Target, a Staphylococcus phosphoribosylglycinamide synthetase C domain-containing protein: DDVVVGVMLASKGYPGSYAKGTKVAGFELNDTYFVSGLRKEDDAFVTSGGRVILALGKGATIEDAQKVAYNNVEKIKSDNLFYRHDIGNKALNK

Starting minibinder, 85 residues: SRADRNFLVVPDDADPEPPPDSPLFGPDGEPITADELRRRIRSGQLNMVAIYRSRLPRYGLAPLLDVEAELDGGIVLARRRADAQ

The site centers on the target's strands. Binder M48, A50 and L77 rest on target F34, with L77 also reaching target L56, while binder A69 and L71 cover target V4. Binder D12, D15 and Y52 make polar contacts with target loop residue R51. All structures and binding effects here come from computation rather than measurement. Each step changes the parent, the best design up to that point. Residues are the binder's unless marked as the target's.

## Step 1: L8I/I75S

Predicted affinity declines from the parent. L8 and I75, both in strands, only graze target V35 and M8, respectively. The variant cannot be placed reliably, so the cause is unclear.

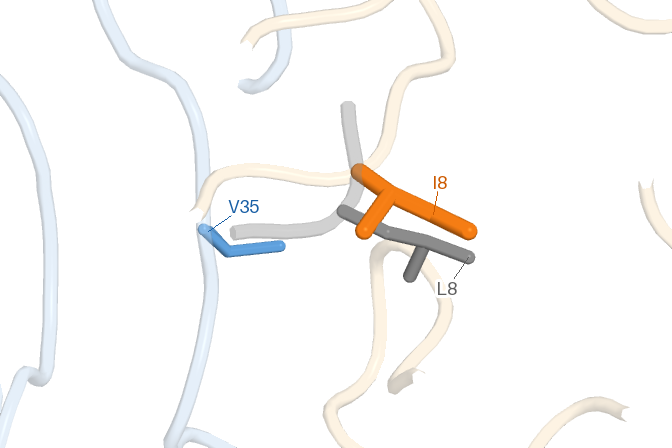
L8I near target V35, overlaid on the parent's pose, with the old side chain gray, the new one orange and target residues blue. Throughout, dashed lines are the polar contacts of just the one model drawn; only those that persist from model to model count as bonds in the text.

## Step 2: V9I/A50M/L77W

This mutant should bind far less avidly than the parent, and its pose is uncertain. Strand residues A50 and L77 both meet target F34, where larger side chains may not fit.

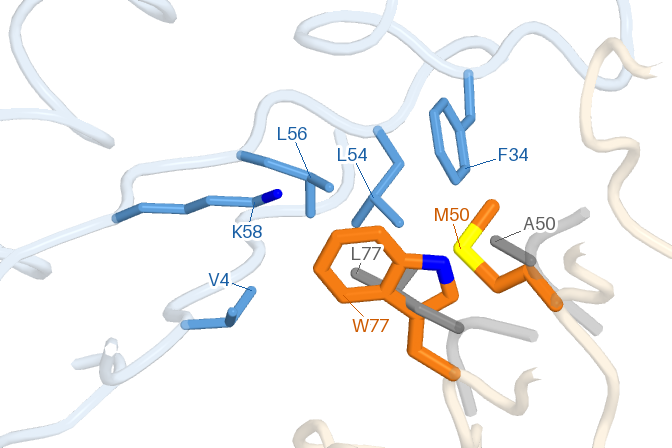
L77W and A50M with target F34, L54 and L56.

## Step 3: Y52E/D72N

These strand substitutions seem inconsequential for predicted binding, and the parent stays. E52 replaces a hydrogen bond to target R51 with a salt bridge. N72 turns a glancing contact into packing on target I87 and a hydrogen bond to the target G6 backbone. The new contacts bring no evident gain.

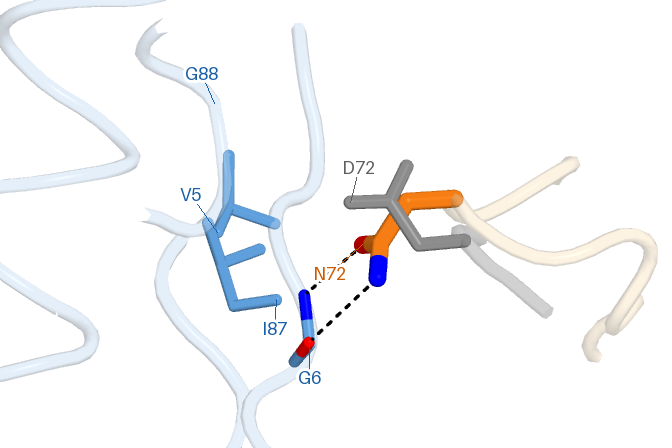
D72N with target G6, I87 and G88.

## Step 4: V9K/P11S/E70L

Modelled affinity falls below the parent's. The binder shifts, and the faint strand contacts of V9 with target V35 and E70 with target V4 disappear. Lysine may be a poor match for the nonpolar surface near position 9.

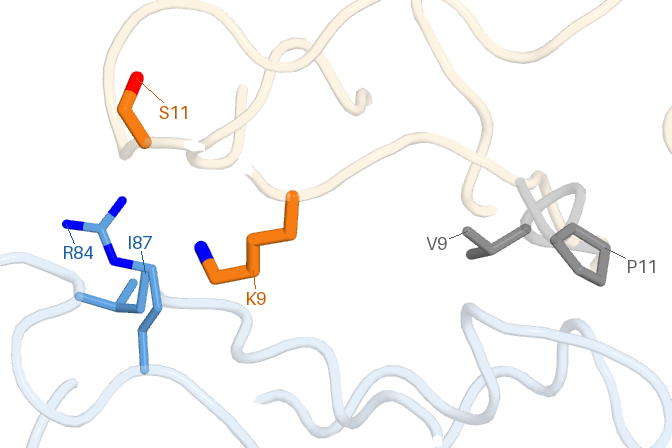
V9K and P11S with target R84 and I87, the parent overlaid on the variant's pose.

## Step 5: V9F/V49K/D72S

The mutant is expected to bind much less tightly. All three strand residues lie at the margins of the parent's interface, near target V35, F34 and I87, respectively. Without a dependable pose, contacts cannot explain the drop.

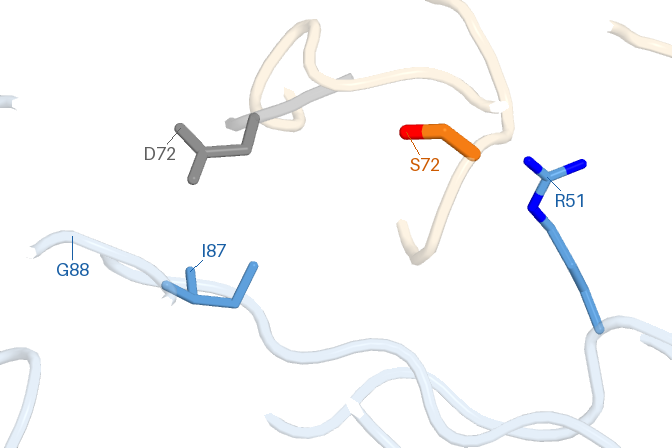
D72S near target I87 and G88, overlaid on the parent's pose.

## Step 6: V10Q/D28E/L77M

This combination appears unfavorable to predicted binding and yields no trustworthy pose. Loop residues V10 and D28 have only marginal contacts. L77 is the firmest contact changed, and flexible methionine may fit target F34 and L56 less well.

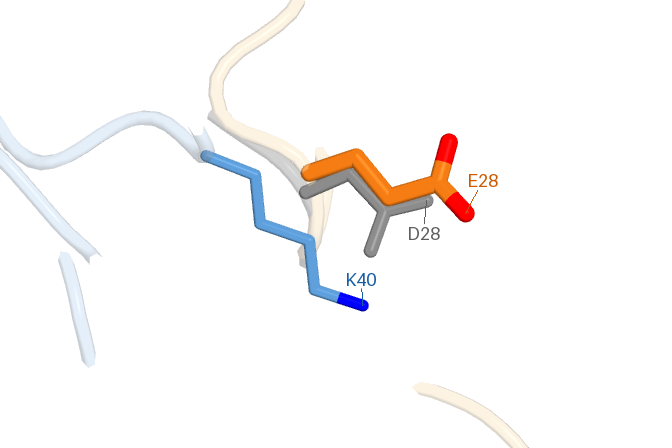
D28E near target K40, overlaid on the parent's pose.

## Step 7: F7H/I75L

Predicted affinity improves, and this becomes the parent. In the first strand, F7 only brushes target F34 and V35, whereas H7 hydrogen-bonds to the target V35 backbone. A polar ring plausibly suits that strand edge, though I75L may also contribute. L75 still grazes target M8, and A14 gains contact with target P15.

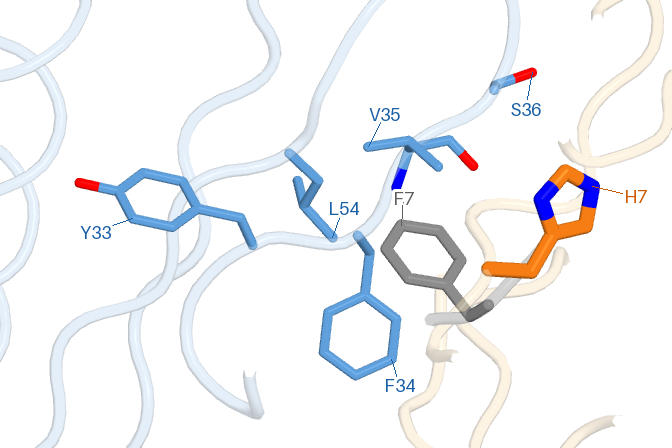
F7H with target F34, V35 and S36.

## Step 8: N6F/A14D/E68A

This mutant should bind less avidly than the new parent. Loop residue N6 hydrogen-bonds to target D31 and leans on target F34; phenylalanine cannot donate that bond and keeps neither contact. D14 leaves target P15, the binder moves, and L8 loses its backbone pairing with target V35.

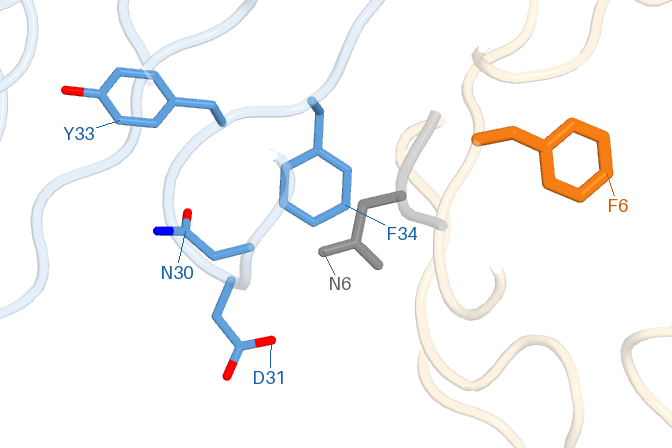
N6F with target D31 and F34.

## Step 9: N6E/D12I/F25S/P27F

The set looks unfavorable to modelled binding. E6 loses target D31, perhaps through charge repulsion. Nonpolar I12 gives up the loop's hydrogen bonds to target Y18 and the target G50 backbone. F27 gains packing on target V35 and F45, but H7 and L8 lose their bonds to the target V35 backbone.

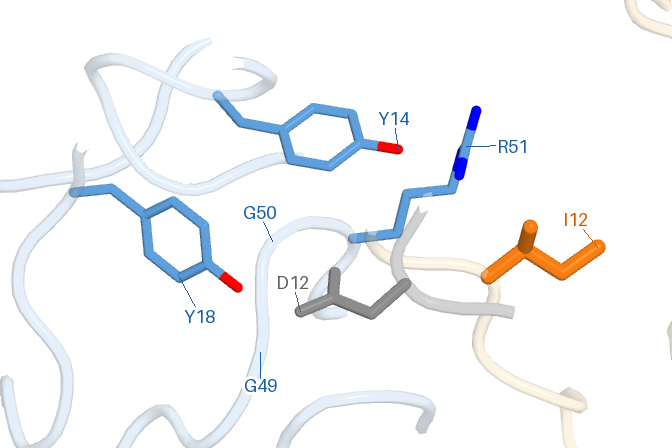
D12I with target Y18, G49, G50 and R51.

## Step 10: R2L/R5A/N47Q

Computed affinity rises, and all three substitutions carry forward. None of these loop positions had a lasting contact. In a shifted pose, L2 nestles among target V35, L38, R39, K40 and F45, and A5 meets target V35. Removing arginines probably suits a patch that is both hydrophobic and positively charged. H7 takes over target D31 and F34 from N6.

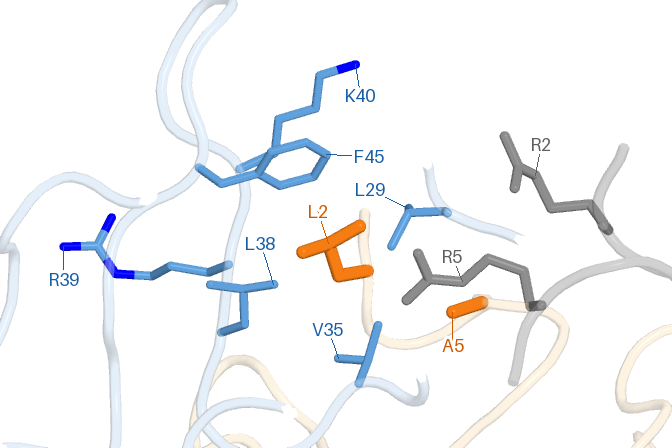
R2L and R5A with target V35, L38, R39, K40 and F45, the parent overlaid on the variant's pose.

## Step 11: P27V/A50E/E70Q

The mutant is predicted to bind far more weakly. V27 loses the proline's packing on target V35 and its backbone bond to target S48. E50 leaves target F34 and brings a charge near target M8 and L54, a likely cost on a nonpolar surface. H7 also loses its pairing with target V35.

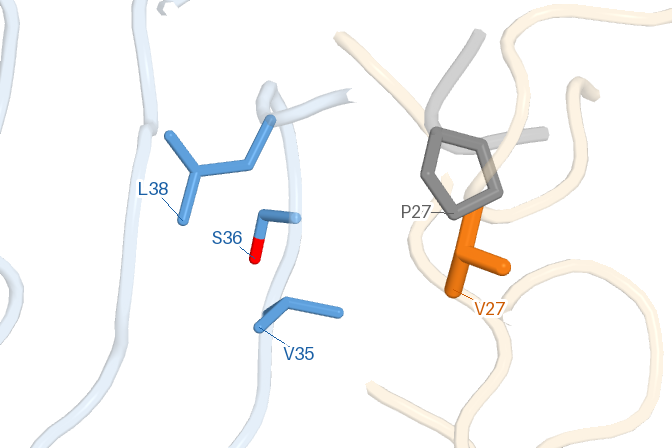
P27V with target V35, S36 and L38.

## Step 12: H7V/L8V/M48V/D72Y

These strand substitutions seem strongly unfavorable to predicted binding. V7 loses histidine's bond to target D31 and its backbone pairing with target V35. V8 and V48 touch target F34, and Y72 gains target R84, but the pose moves and L2 slips off target L38 and R39. The new contacts apparently do not compensate.

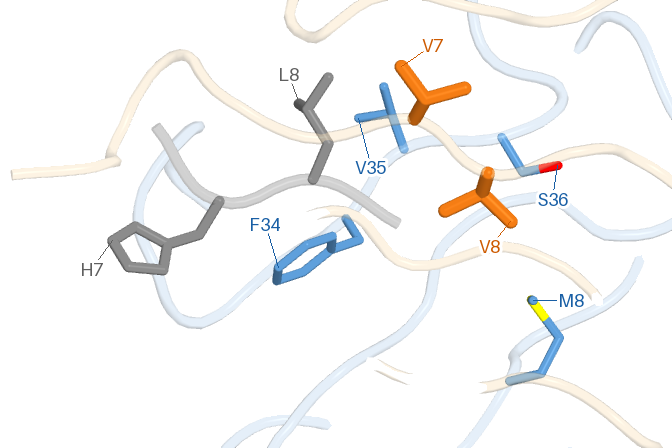
H7V and L8V with target F34, V35 and S36, the parent overlaid on the variant's pose.

## Step 13: L2T/P27D

Predicted affinity is about unchanged, so the parent stands. Smaller T2 keeps target V35, L38 and R39 while releasing target K40 and F45. D27 gives up target V35 and only skims target S48. Neither leucine nor proline seems essential here.

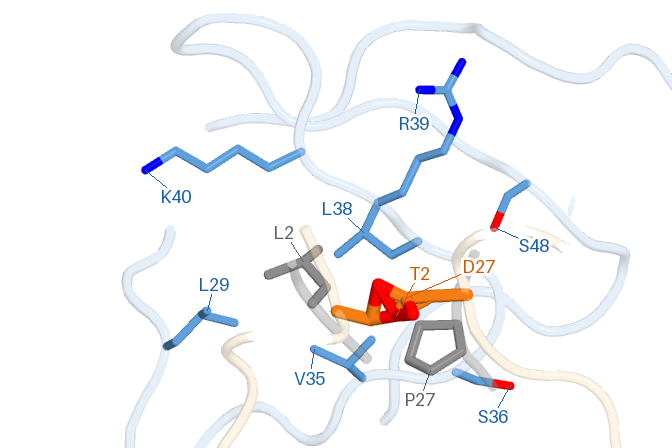
L2T and P27D with target V35, L38, R39 and S48.

## Step 14: A50Q/Y52H

The mutant should bind far less avidly, and no reliable pose emerges. Y52 by now only grazes target R51, while A50 sits against target F34. As with methionine and glutamate, a longer side chain at position 50 may crowd the interface.

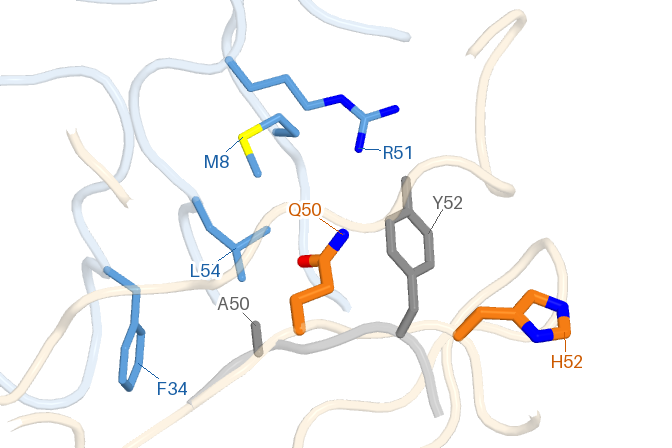
A50Q and Y52H with target F34, R51 and L54.

## Step 15: N6F/H7V/V9I/L71G

This set appears very unfavorable to computed binding and leaves the pose unresolved. In the parent, H7 and V9 both pair with the target V35 backbone, and L71 covers target V4 and G6. Changing that strand while removing the leucine side chain may disturb both anchors.

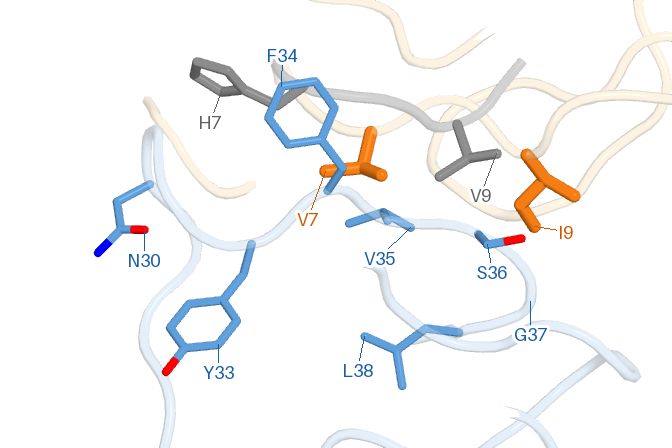
V9I and H7V near target F34, V35 and S36, overlaid on the parent's pose.

## Step 16: S22R/F25P/L46V/G73E

Modelled affinity improves, making this the parent. In a loop where glycine made no lasting contact, E73 forms a salt bridge with target R84. P25 brushes target S36, while R22 and V46 stay off the target. N6 regains target D31 and F34 and pairs with target V35, as H7 releases target D31. The salt bridge is a plausible contributor, but is not tested alone.

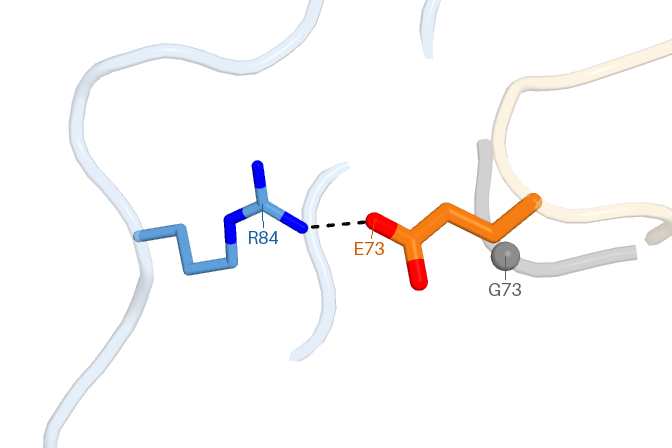
G73E with target R84.

## Step 17: P11L/Q45A

The mutant is expected to bind less well than the parent. Loop residue P11 makes a backbone hydrogen bond to target R51, whereas L11 only rests against it. Proline may hold the loop in shape for that bond. Position 45 remains out of contact, and target D31 passes from N6 back to H7.

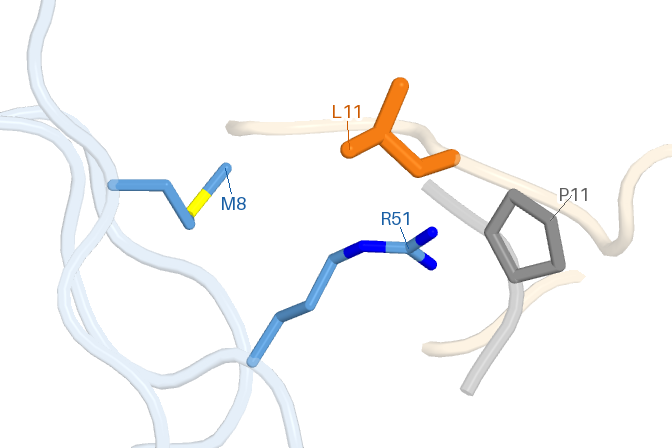
P11L with target M8 and R51.

## Step 18: G26R/E70H/L75Y/L77G

These strand substitutions seem highly unfavorable to predicted binding. Y75 abandons leucine's contact with target L54, and G77 has no side chain to cover target F34 and L56. In the shifted pose, H70 pairs with the backbone at target V4 and G6, but N6 loses target D31 and V35. The lost hydrophobic packing probably outweighs the gains.

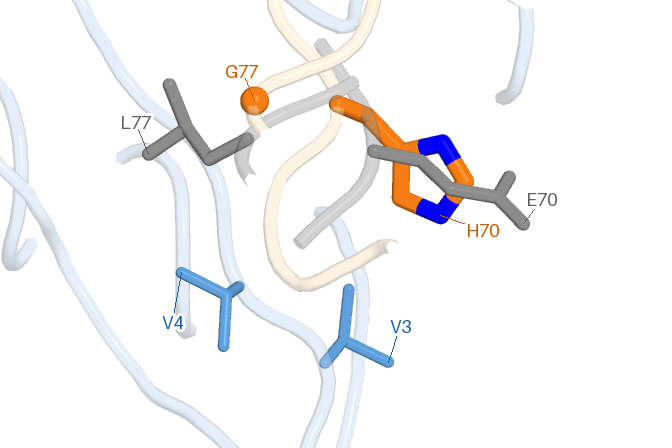
E70H and L77G with target V3 and V4, the parent overlaid on the variant's pose.

## What the predictions favor

The best design, from step 16, combines F7H/I75L, R2L/R5A/N47Q and S22R/F25P/L46V/G73E. It has a confidently modelled interface and is predicted to bind far better than the start.

Final sequence: SLADANHLVVPDDADPEPPPDRPLPGPDGEPITADELRRRIRSGQVQMVAIYRSRLPRYGLAPLLDVEAELDEGLVLARRRADAQ

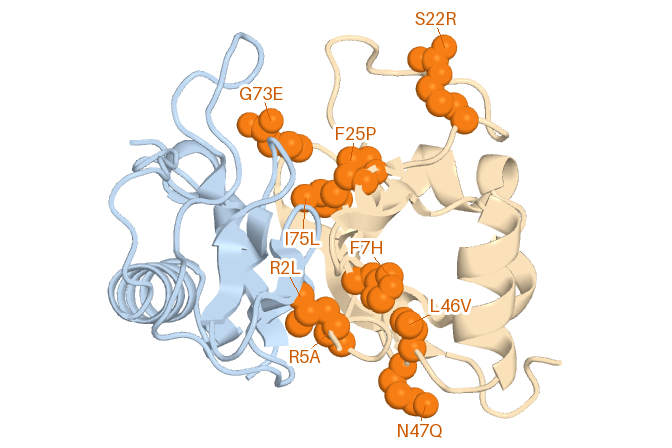
The final complex, with the target pale blue, the binder pale orange and side chains that differ from the start as orange spheres.

Substitutions always came in groups, so single-position preferences are inferences. The predictions favor a nonpolar core: M48, a small A50 and L77 on target F34, leucines at 8 and 75 on target L54, and A69 and L71 on target V4. They also favor backbone pairing with target V35, made in the final design by N6 and L8, and a hydrogen-bond donor at 6 or 7 for target D31.

Around that core, they favor an uncharged residue at 2 near target L38 and R39, P11 and D12 against the target's G50–R51 loop and Y18, and an acid at 73 facing target R84. They argue against enlarging A50, replacing L77 or V9, and trading the polar side chains at 6, 7 or 12 for hydrophobic ones. New peripheral contacts do not appear to make up for disturbing the core.